# Tuning a minibinder against a bacterial PIN domain protein

The target is a PIN domain-containing protein from bacteria, and the binder is a helical minibinder of 86 residues.

Target sequence: MIVVPDASVILKWVLEKEDEPDHIQASRLEEALLADQVEIRVPTLWRYEAGNVLGIKQPKMATELMSALLAYELEEIPLRAEYAIEVLEHMQDVKGITFYDAAYHVLALRTKGLYLTADRAYVSRAKRRGHVVLLAEWKGP

Starting design: MKLTEKEKEKKKRKNKRMVAKVLVAFILLRHKAENDKDFPPLSEQFNEGIDEAFEAIENGDNEKFDKVLADIYAFLEDMKERAKKR

Co-folded model of the target and the binder:
Amino acid sequence: MIVVPDASVILKWVLEKEDEPDHIQASRLEEALLADQVEIRVPTLWRYEAGNVLGIKQPKMATELMSALLAYELEEIPLRAEYAIEVLEHMQDVKGITFYDAAYHVLALRTKGLYLTADRAYVSRAKRRGHVVLLAEWKGP
Amino acid sequence: MKLTEKEKEKKKRKNKRMVAKVLVAFILLRHKAENDKDFPPLSEQFNEGIDEAFEAIENGDNEKFDKVLADIYAFLEDMKERAKKR
């Protein structure tokens, strides 16, 4: 099973658990990855989003936490032309979403996987396309 | 049983991920110990273990990842045994 978490879900692995809602569900994904129960795929965009949050929220630990995240060696999917076109087409079908969020969901659609996000507004707007689940409601693999 | 090149790469990645996971917990603990005067200081051995984990990540050293991982599991098992005796 392929899971496509957004950067906010991945970041819950390295931020203080008492400050992160849904940390249990995010930990469940991490454990499933380590147990080979899921495969994770992410757009390369995830690096910039994670780096931005760590740099702002955890400036003193950001370099160490980012190094640890990168050591997971998540499979990254570059934004090639065909992928970018599909993201834009998805935005035509689903109003009110950003290119950045759509990139994660389209990756899940392309791989027949599951986009896992804590963004309730995105899920509400895009649930008809399938392949998206709210992190708080995810039961694991 | 012999591992293929694919299986060796998967095991390497799995070990690196395990080291990374525990390293996050240790980074957070070290930060708390350095910045919260009510939190007890960490031992020199614990801090050296964190430095070894960073070295393993930086160098991409598979043998060192395996060693760091074994040391982490031994530490966690000792903590579990102490918790059972409460």

The binder lays its first helix along a mostly helical face of the target. At one end, binder K14 and K16 form salt bridges with target D36 and E73, while binder R17 hydrogen-bonds to the backbone of target Y72 and E73. Further along, binder A20, V24, I27 and L28 meet a largely nonpolar patch that includes target V14, M61, L65, A68 and Y72. Binder R30 pairs with target E64, which also touches F54 from the binder's second helix.

All the structures and binding outcomes here come from computation, and none has been measured. Each round is compared with the working design, the best one up to that point.

## Round 1: I27Y

Q: How does binding shift, if at all, with I27Y?

A: It is predicted to shift downward. In the first helix, the binder's I27 nestles against target M61, E64 and L65. Tyrosine keeps only E64, and a new salt bridge from binder K80 to target E16 does not make up the difference. A long ring with a polar tip probably fits between the methionine and leucine less well than a compact, branched side chain. I27 stays.

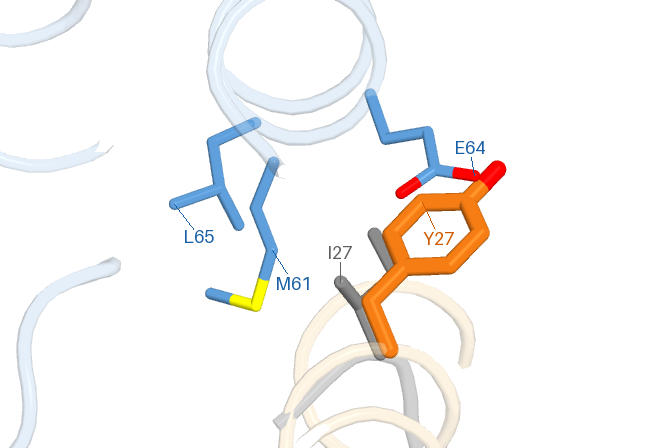
Binder substitution I27Y beside target M61, E64 and L65, with the old side chain in gray, the new one in orange and target residues in blue. The close-ups each come from a single predicted structure, whose polar contacts are dashed; the description keeps to bonds found in a majority of the models.

## Round 2: V24T

Q: Which direction does binding move with V24T?

A: The prediction stays about flat. Threonine has nearly the shape of valine, with a hydroxyl in place of a methyl, and it keeps the contact with target V14. This mid-helix position appears to accept a little polarity at the same size. With nothing gained, valine remains.

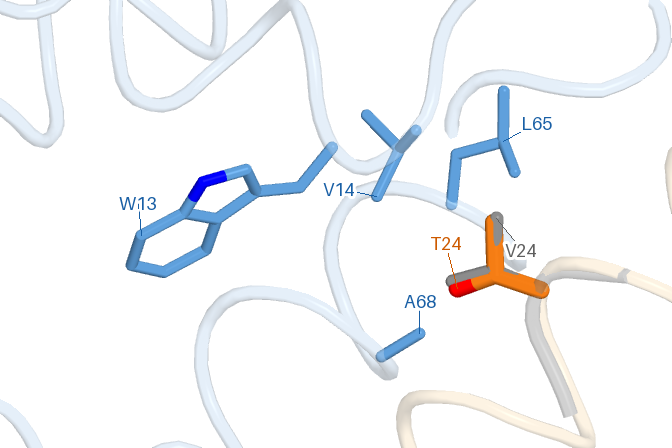
V24T near target W13, V14, L65 and A68.

## Round 3: V24F, H31M and I57M

Q: Should I expect V24F, H31M and I57M to leave binding intact, or change it?

A: Expect a large change for the worse. Beforehand, binder V24 touches target V14, H31 rests on target M61, and I57 in the second helix grazes target A71. The variant cannot be placed on the target with confidence, so there are no new contacts to read. Crowding by phenylalanine at 24 is plausible, but the three effects cannot be separated. All are dropped.

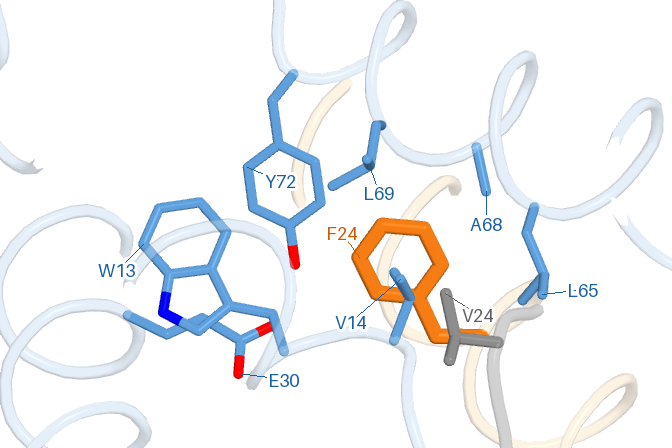
V24F among target W13, V14, E30, L65, A68, L69 and Y72.

## Round 4: R30Q

Q: Would the R30Q variant be a stronger or a weaker candidate?

A: Neither; it is modelled as roughly equivalent. The binder's R30 forms a salt bridge with target E64, whereas neutral glutamine finds no lasting partner. The bridge seems to add little, perhaps because water competes well for both charges. The working design keeps arginine.

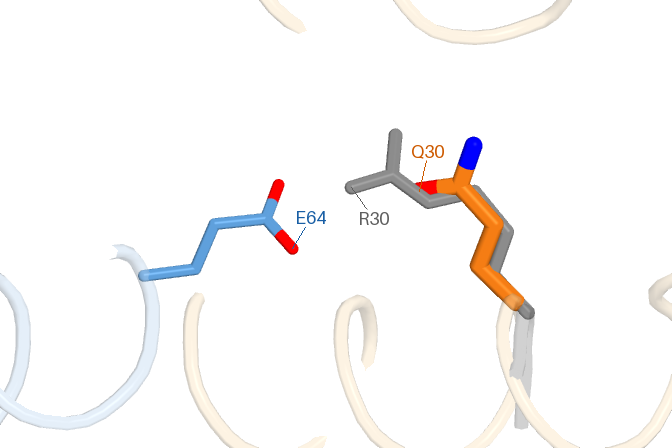
R30Q beside target E64.

## Round 5: F26M

Q: Is F26M tolerated without loss of affinity?

A: Yes, and predicted affinity even improves greatly. Neither phenylalanine nor methionine at this first-helix position is in regular contact with the target. The visible change is nearby, where binder L23 now meets target A68. Flexible methionine may let the binder's helices settle differently, though the contacts do not explain so large a gain. F26M joins the working design.

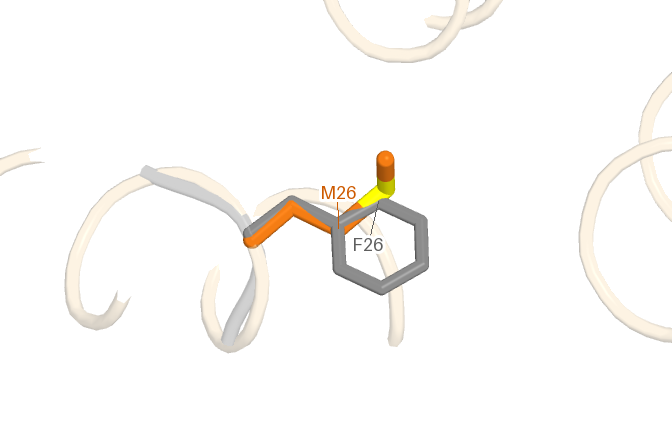
F26M, with no target residue close enough to be drawn.

## Round 6: H31D

Q: True or false: the H31D variant binds less tightly than the working design.

A: False; computed binding is roughly equal. Aspartate leans on target M61 as histidine does, despite being smaller and negatively charged. Elsewhere, binder K10 picks up target D36 and binder K21 lets go of target L34. The M61 contact apparently does not require a ring at position 31. H31 is retained.

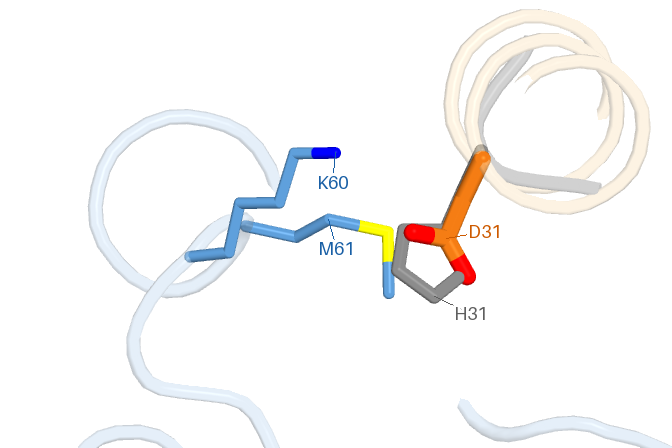
H31D next to target K60 and M61.

## Round 7: L28I

Q: How does L28I shift binding, if at all?

A: It shows no real shift in the prediction. The binder's L28 sits against target M61, while isoleucine only brushes V14, E16 and M61. Binder K32 gains a salt bridge to target E18, and binder K10 reaches target D36. These may offset the looser fit, or leucine may contribute little to begin with. The substitution is not kept.

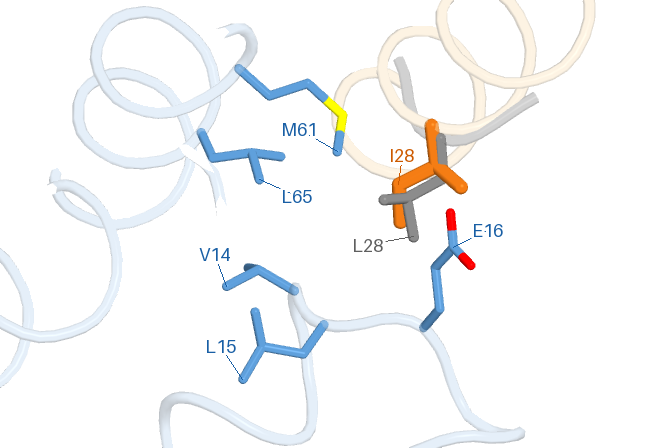
L28I near target V14, L15, E16, M61 and L65.

## Round 8: K21R, L23F and H31F

Q: Which way does binding move with K21R, L23F and H31F?

A: Sharply downward, in the model. Locally, all three first-helix positions look comfortable. Arginine at 21 keeps target E30 and L34 and adds salt bridges to target E30 and E31, while the phenylalanines at 23 and 31 still meet target A68 and M61.

Further away, binder K10 and A20 gain contacts, but binder K14 loses its bridge to target D36 and binder K16 no longer lies against target A71 and E73. The larger side chains may nudge the helix out of position, though no single one can be blamed. None is carried forward.

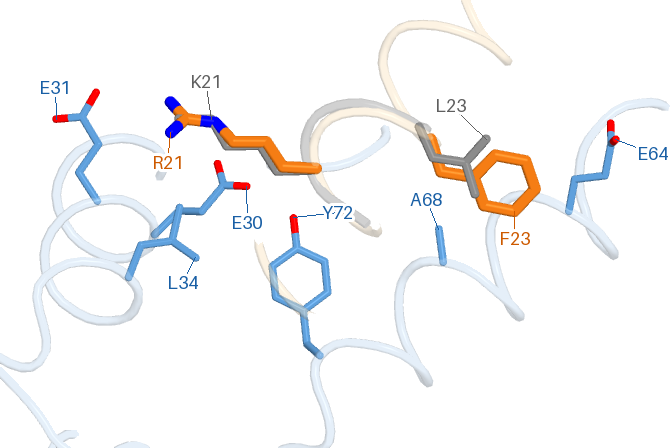
K21R and L23F with target E30, E31, L34, E64, A68 and Y72.

## Round 9: V24T

Q: With M26 in the binder, should I expect V24T to leave binding intact, or change it?

A: Expect it to stay about intact. Threonine again takes over valine's contact with target V14. Binder K21 loses target L34 and binder L23 loses target A68 at no clear cost, which suggests that the L23 contact alone does not account for the gain in round 5. Valine stays.

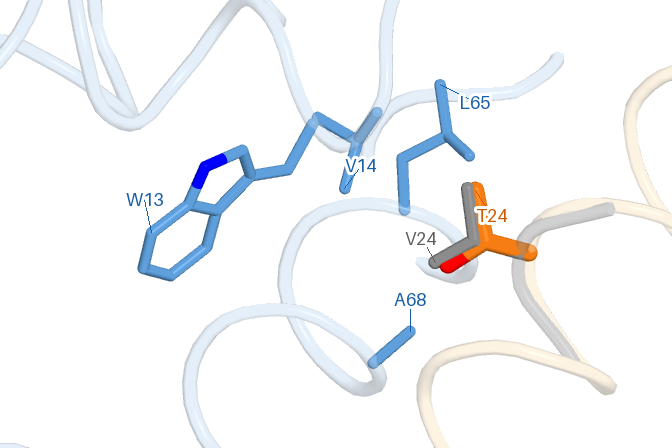
V24T with target W13, V14, L65 and A68 around it.

## Round 10: R13E, A20L and R30T

Q: Do R13E, A20L and R30T make a stronger or a weaker candidate?

A: A much weaker one, the prediction suggests. In the working design, binder R13 lies against target E73, A20 against target Y72, and R30 pairs with target E64. The variant has no reliable bound arrangement. Glutamate at 13 could repel E73, and leucine may not fit where alanine allows a close approach, but both ideas are inferences. The set is discarded.

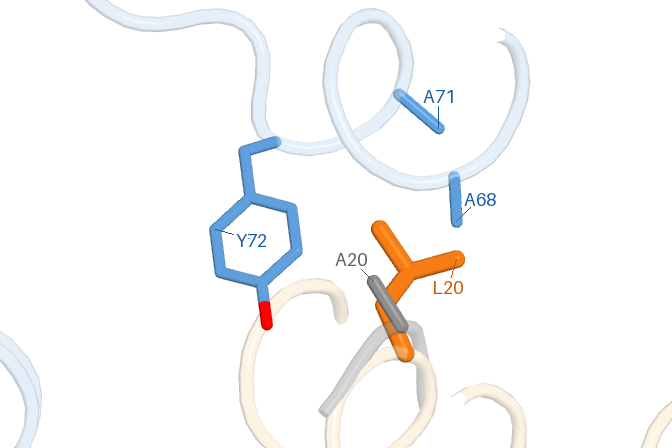
A20L facing target A68, A71 and Y72.

## Round 11: R17M, V24M and R30K

Q: Are R17M, V24M and R30K tolerated without loss of affinity?

A: No, much of the predicted affinity is lost. Methionine at 17 preserves the binder's contacts with target L33, L34 and Y72, but cannot make arginine's hydrogen bonds to the backbone of Y72 and E73. Methionine at 24 reaches beyond target V14 to A68, L69 and Y72. Lysine at 30 keeps the bridge to target E64, and binder K21 gains one to target E30.

Extra contacts evidently do not ensure a better design. The missing hydrogen bonds and the bulk at 24 are both suspects, and the working design is unchanged.

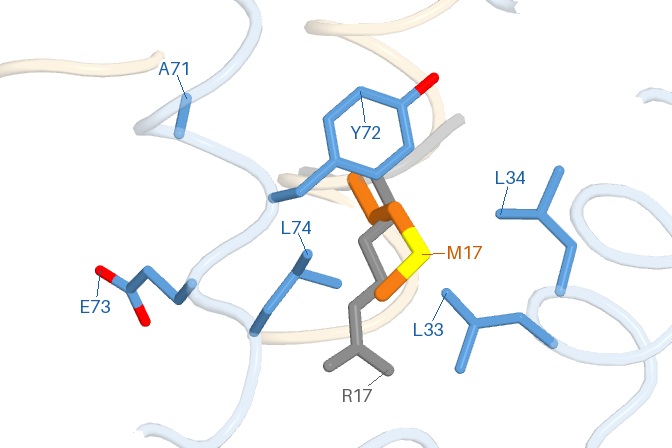
R17M beside target L33, L34, A71, Y72, E73 and L74.

## Round 12: R13E, R30L and I57V

Q: True or false: the variant with R13E, R30L and I57V binds less tightly than the working design.

A: True, it is predicted to bind far less tightly. Each position loses its target partner: E73 for 13, E64 for 30 and A71 for 57. Binder K14 also gives up its bridge to target D36, and binder K16 its close fit against target A71 and E73.

Since round 4 lost the E64 bridge harmlessly, suspicion falls more on the charge reversal at 13 or the shorter side chain at 57. Neither is tested alone, and nothing is kept.

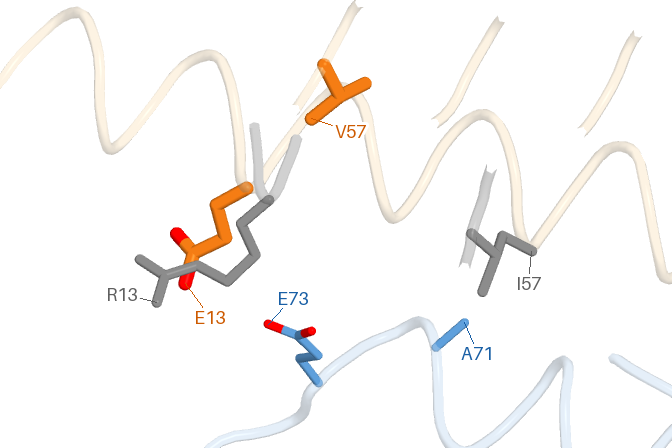
R13E and I57V near target A71 and E73.

## Round 13: R13L, K14F and R17F

Q: How does binding shift with R13L, K14F and R17F?

A: Computed binding shifts downward. Three positive side chains on the first helix become nonpolar. Leucine at 13 only skims target E73, and phenylalanine at 14 trades the bridge to target D36 for a faint touch on L34. Phenylalanine at 17 lies against target E30, L33, L34 and Y72 but makes no backbone hydrogen bonds.

Binder K10 now bridges to target D36 and binder A20 meets target A71, yet this acidic end of the site seems to prefer the original positive set, which stays.

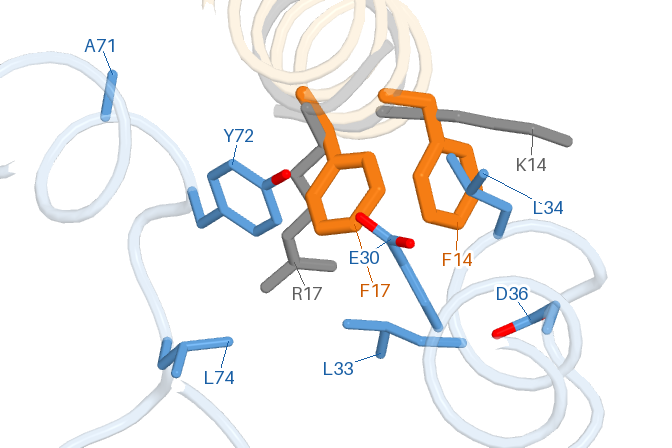
R17F and K14F with target E30, L33, L34, D36, A71, Y72 and L74.

## Round 14: L28W, L42E and F54L

Q: Which direction does binding move with L28W, L42E and F54L?

A: Upward, according to the model. Where the binder's L28 meets only target M61, tryptophan spreads across L15, E16, Q58 and M61 and hydrogen-bonds to the backbone of V14. Its broad ring and NH donor suit this mix of nonpolar and polar groups.

Binder position 42, in a loop, stays clear of the target, and leucine at 54 keeps phenylalanine's contact with target E64. Binder A20 gains target A68, while binder K21 loses target L34. Tryptophan offers the most visible explanation, but the gain belongs to the trio, and all three enter the working design.

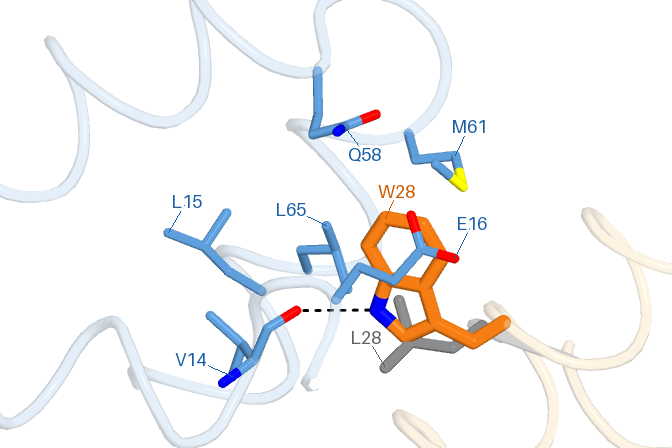
L28W among target V14, L15, E16, Q58, M61 and L65.

## Round 15: K21R, V24T and N35K

Q: Should I expect K21R, V24T and N35K to leave binding intact, or change it?

A: Expect it to change, much for the worse. Arginine at 21 adds a salt bridge to target E30 and a contact with L34. Threonine at 24 still meets target V14, and position 35 remains out of contact. Meanwhile, binder K16 slips from target A71 and E73, and binder A20 from target A68. V24T was neutral in earlier rounds, which points toward the other substitutions or the combination. None is adopted.

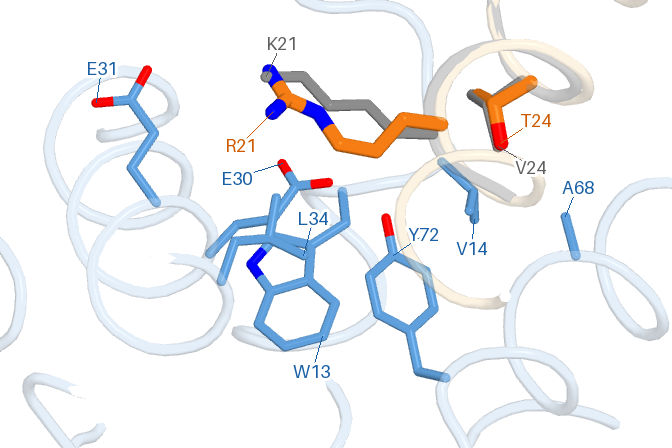
K21R and V24T with target W13, V14, E30, E31, L34, A68 and Y72.

## Round 16: M18L, K21R and D78E

Q: Would M18L, K21R and D78E give a stronger or a weaker candidate?

A: A far weaker one, as modelled. Leucine at 18 firms up a marginal contact with target L34, arginine at 21 again reaches L34 and bridges to target E30, and position 78 in the third helix stays off the interface. Binder K32 gains a bridge to target E16, but binder K16, A20 and L54 lose target A71, A68 and E64, respectively.

As in rounds 8 and 15, K21R coincides with K16 leaving A71. Arginine may draw the helix toward target E30 at its neighbors' expense, although it is never tested alone. All three are rejected.

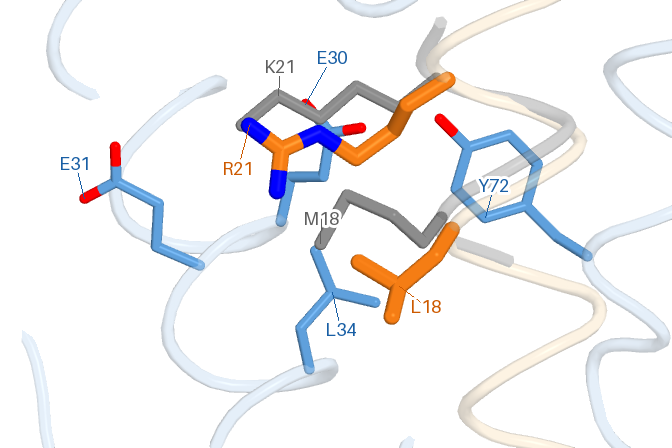
K21R and M18L beside target E30, E31, L34 and Y72.

## Round 17: V24T

Q: With W28 in the binder, is V24T tolerated without loss of affinity?

A: Yes, predicted affinity is about unchanged. Threonine holds the same contact with target V14, again suggesting that matching valine's shape is enough here. The working design keeps valine.

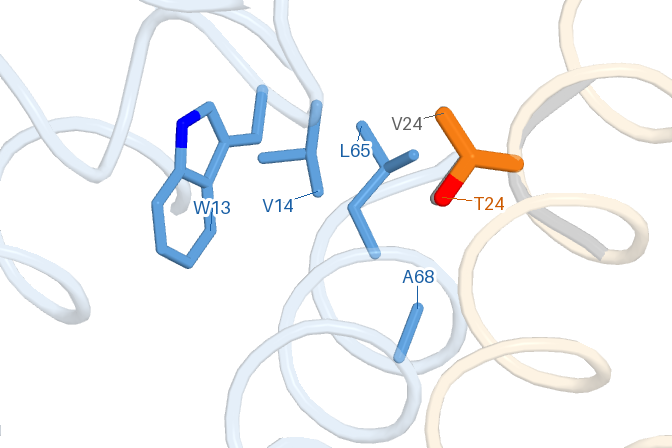
V24T alongside target W13, V14, L65 and A68.

## The final design

The best design is the one from round 14, carrying F26M, L28W, L42E and F54L. It is predicted to bind far better than the starting design, with a confidently modelled interface.

Final sequence: MKLTEKEKEKKKRKNKRMVAKVLVAMIWLRHKAENDKDFPPESEQFNEGIDEALEAIENGDNEKFDKVLADIYAFLEDMKERAKKR

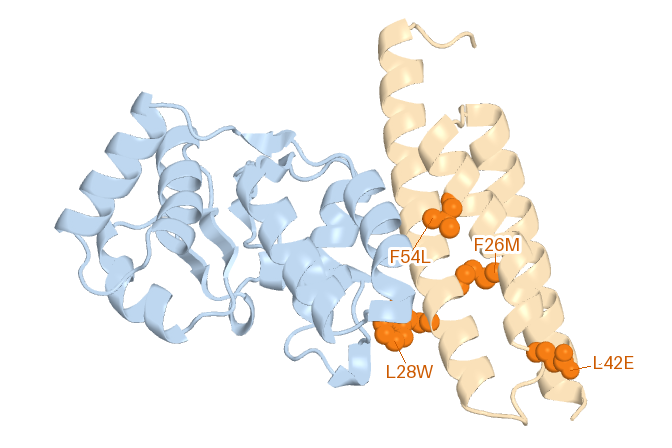
The whole final complex, with the target in pale blue, the binder in pale orange and the side chains that differ from the start as orange spheres.

## What this target wants from a binder

The predictions favor a helix with positive side chains at one end and closely fitted nonpolar ones further along. At the charged end, binder K16 pairs with target E73, and binder R17 combines nonpolar contact with hydrogen bonds to the target's backbone. Variants that replace R17 or put glutamate at 13 all fare worse, though always with other substitutions present.

In the middle, the favored designs have a small alanine at 20 against target A68 and Y72, valine or threonine at 24 against target V14, and isoleucine at 27 against target M61 and L65. At the far end, the best design fits tryptophan at 28 against the target's L15 and E16 loop, introduced together with binder E42 and L54. Methionine at 26 is strongly favored over phenylalanine despite making no direct contact, while positions 30 and 31 accept glutamine and aspartate.

The predictions argue against tyrosine at 27 and, less certainly, against bulk at 20 or 24 and arginine at 21. They favor keeping the whole helix seated over adding a salt bridge or an extra contact at one spot.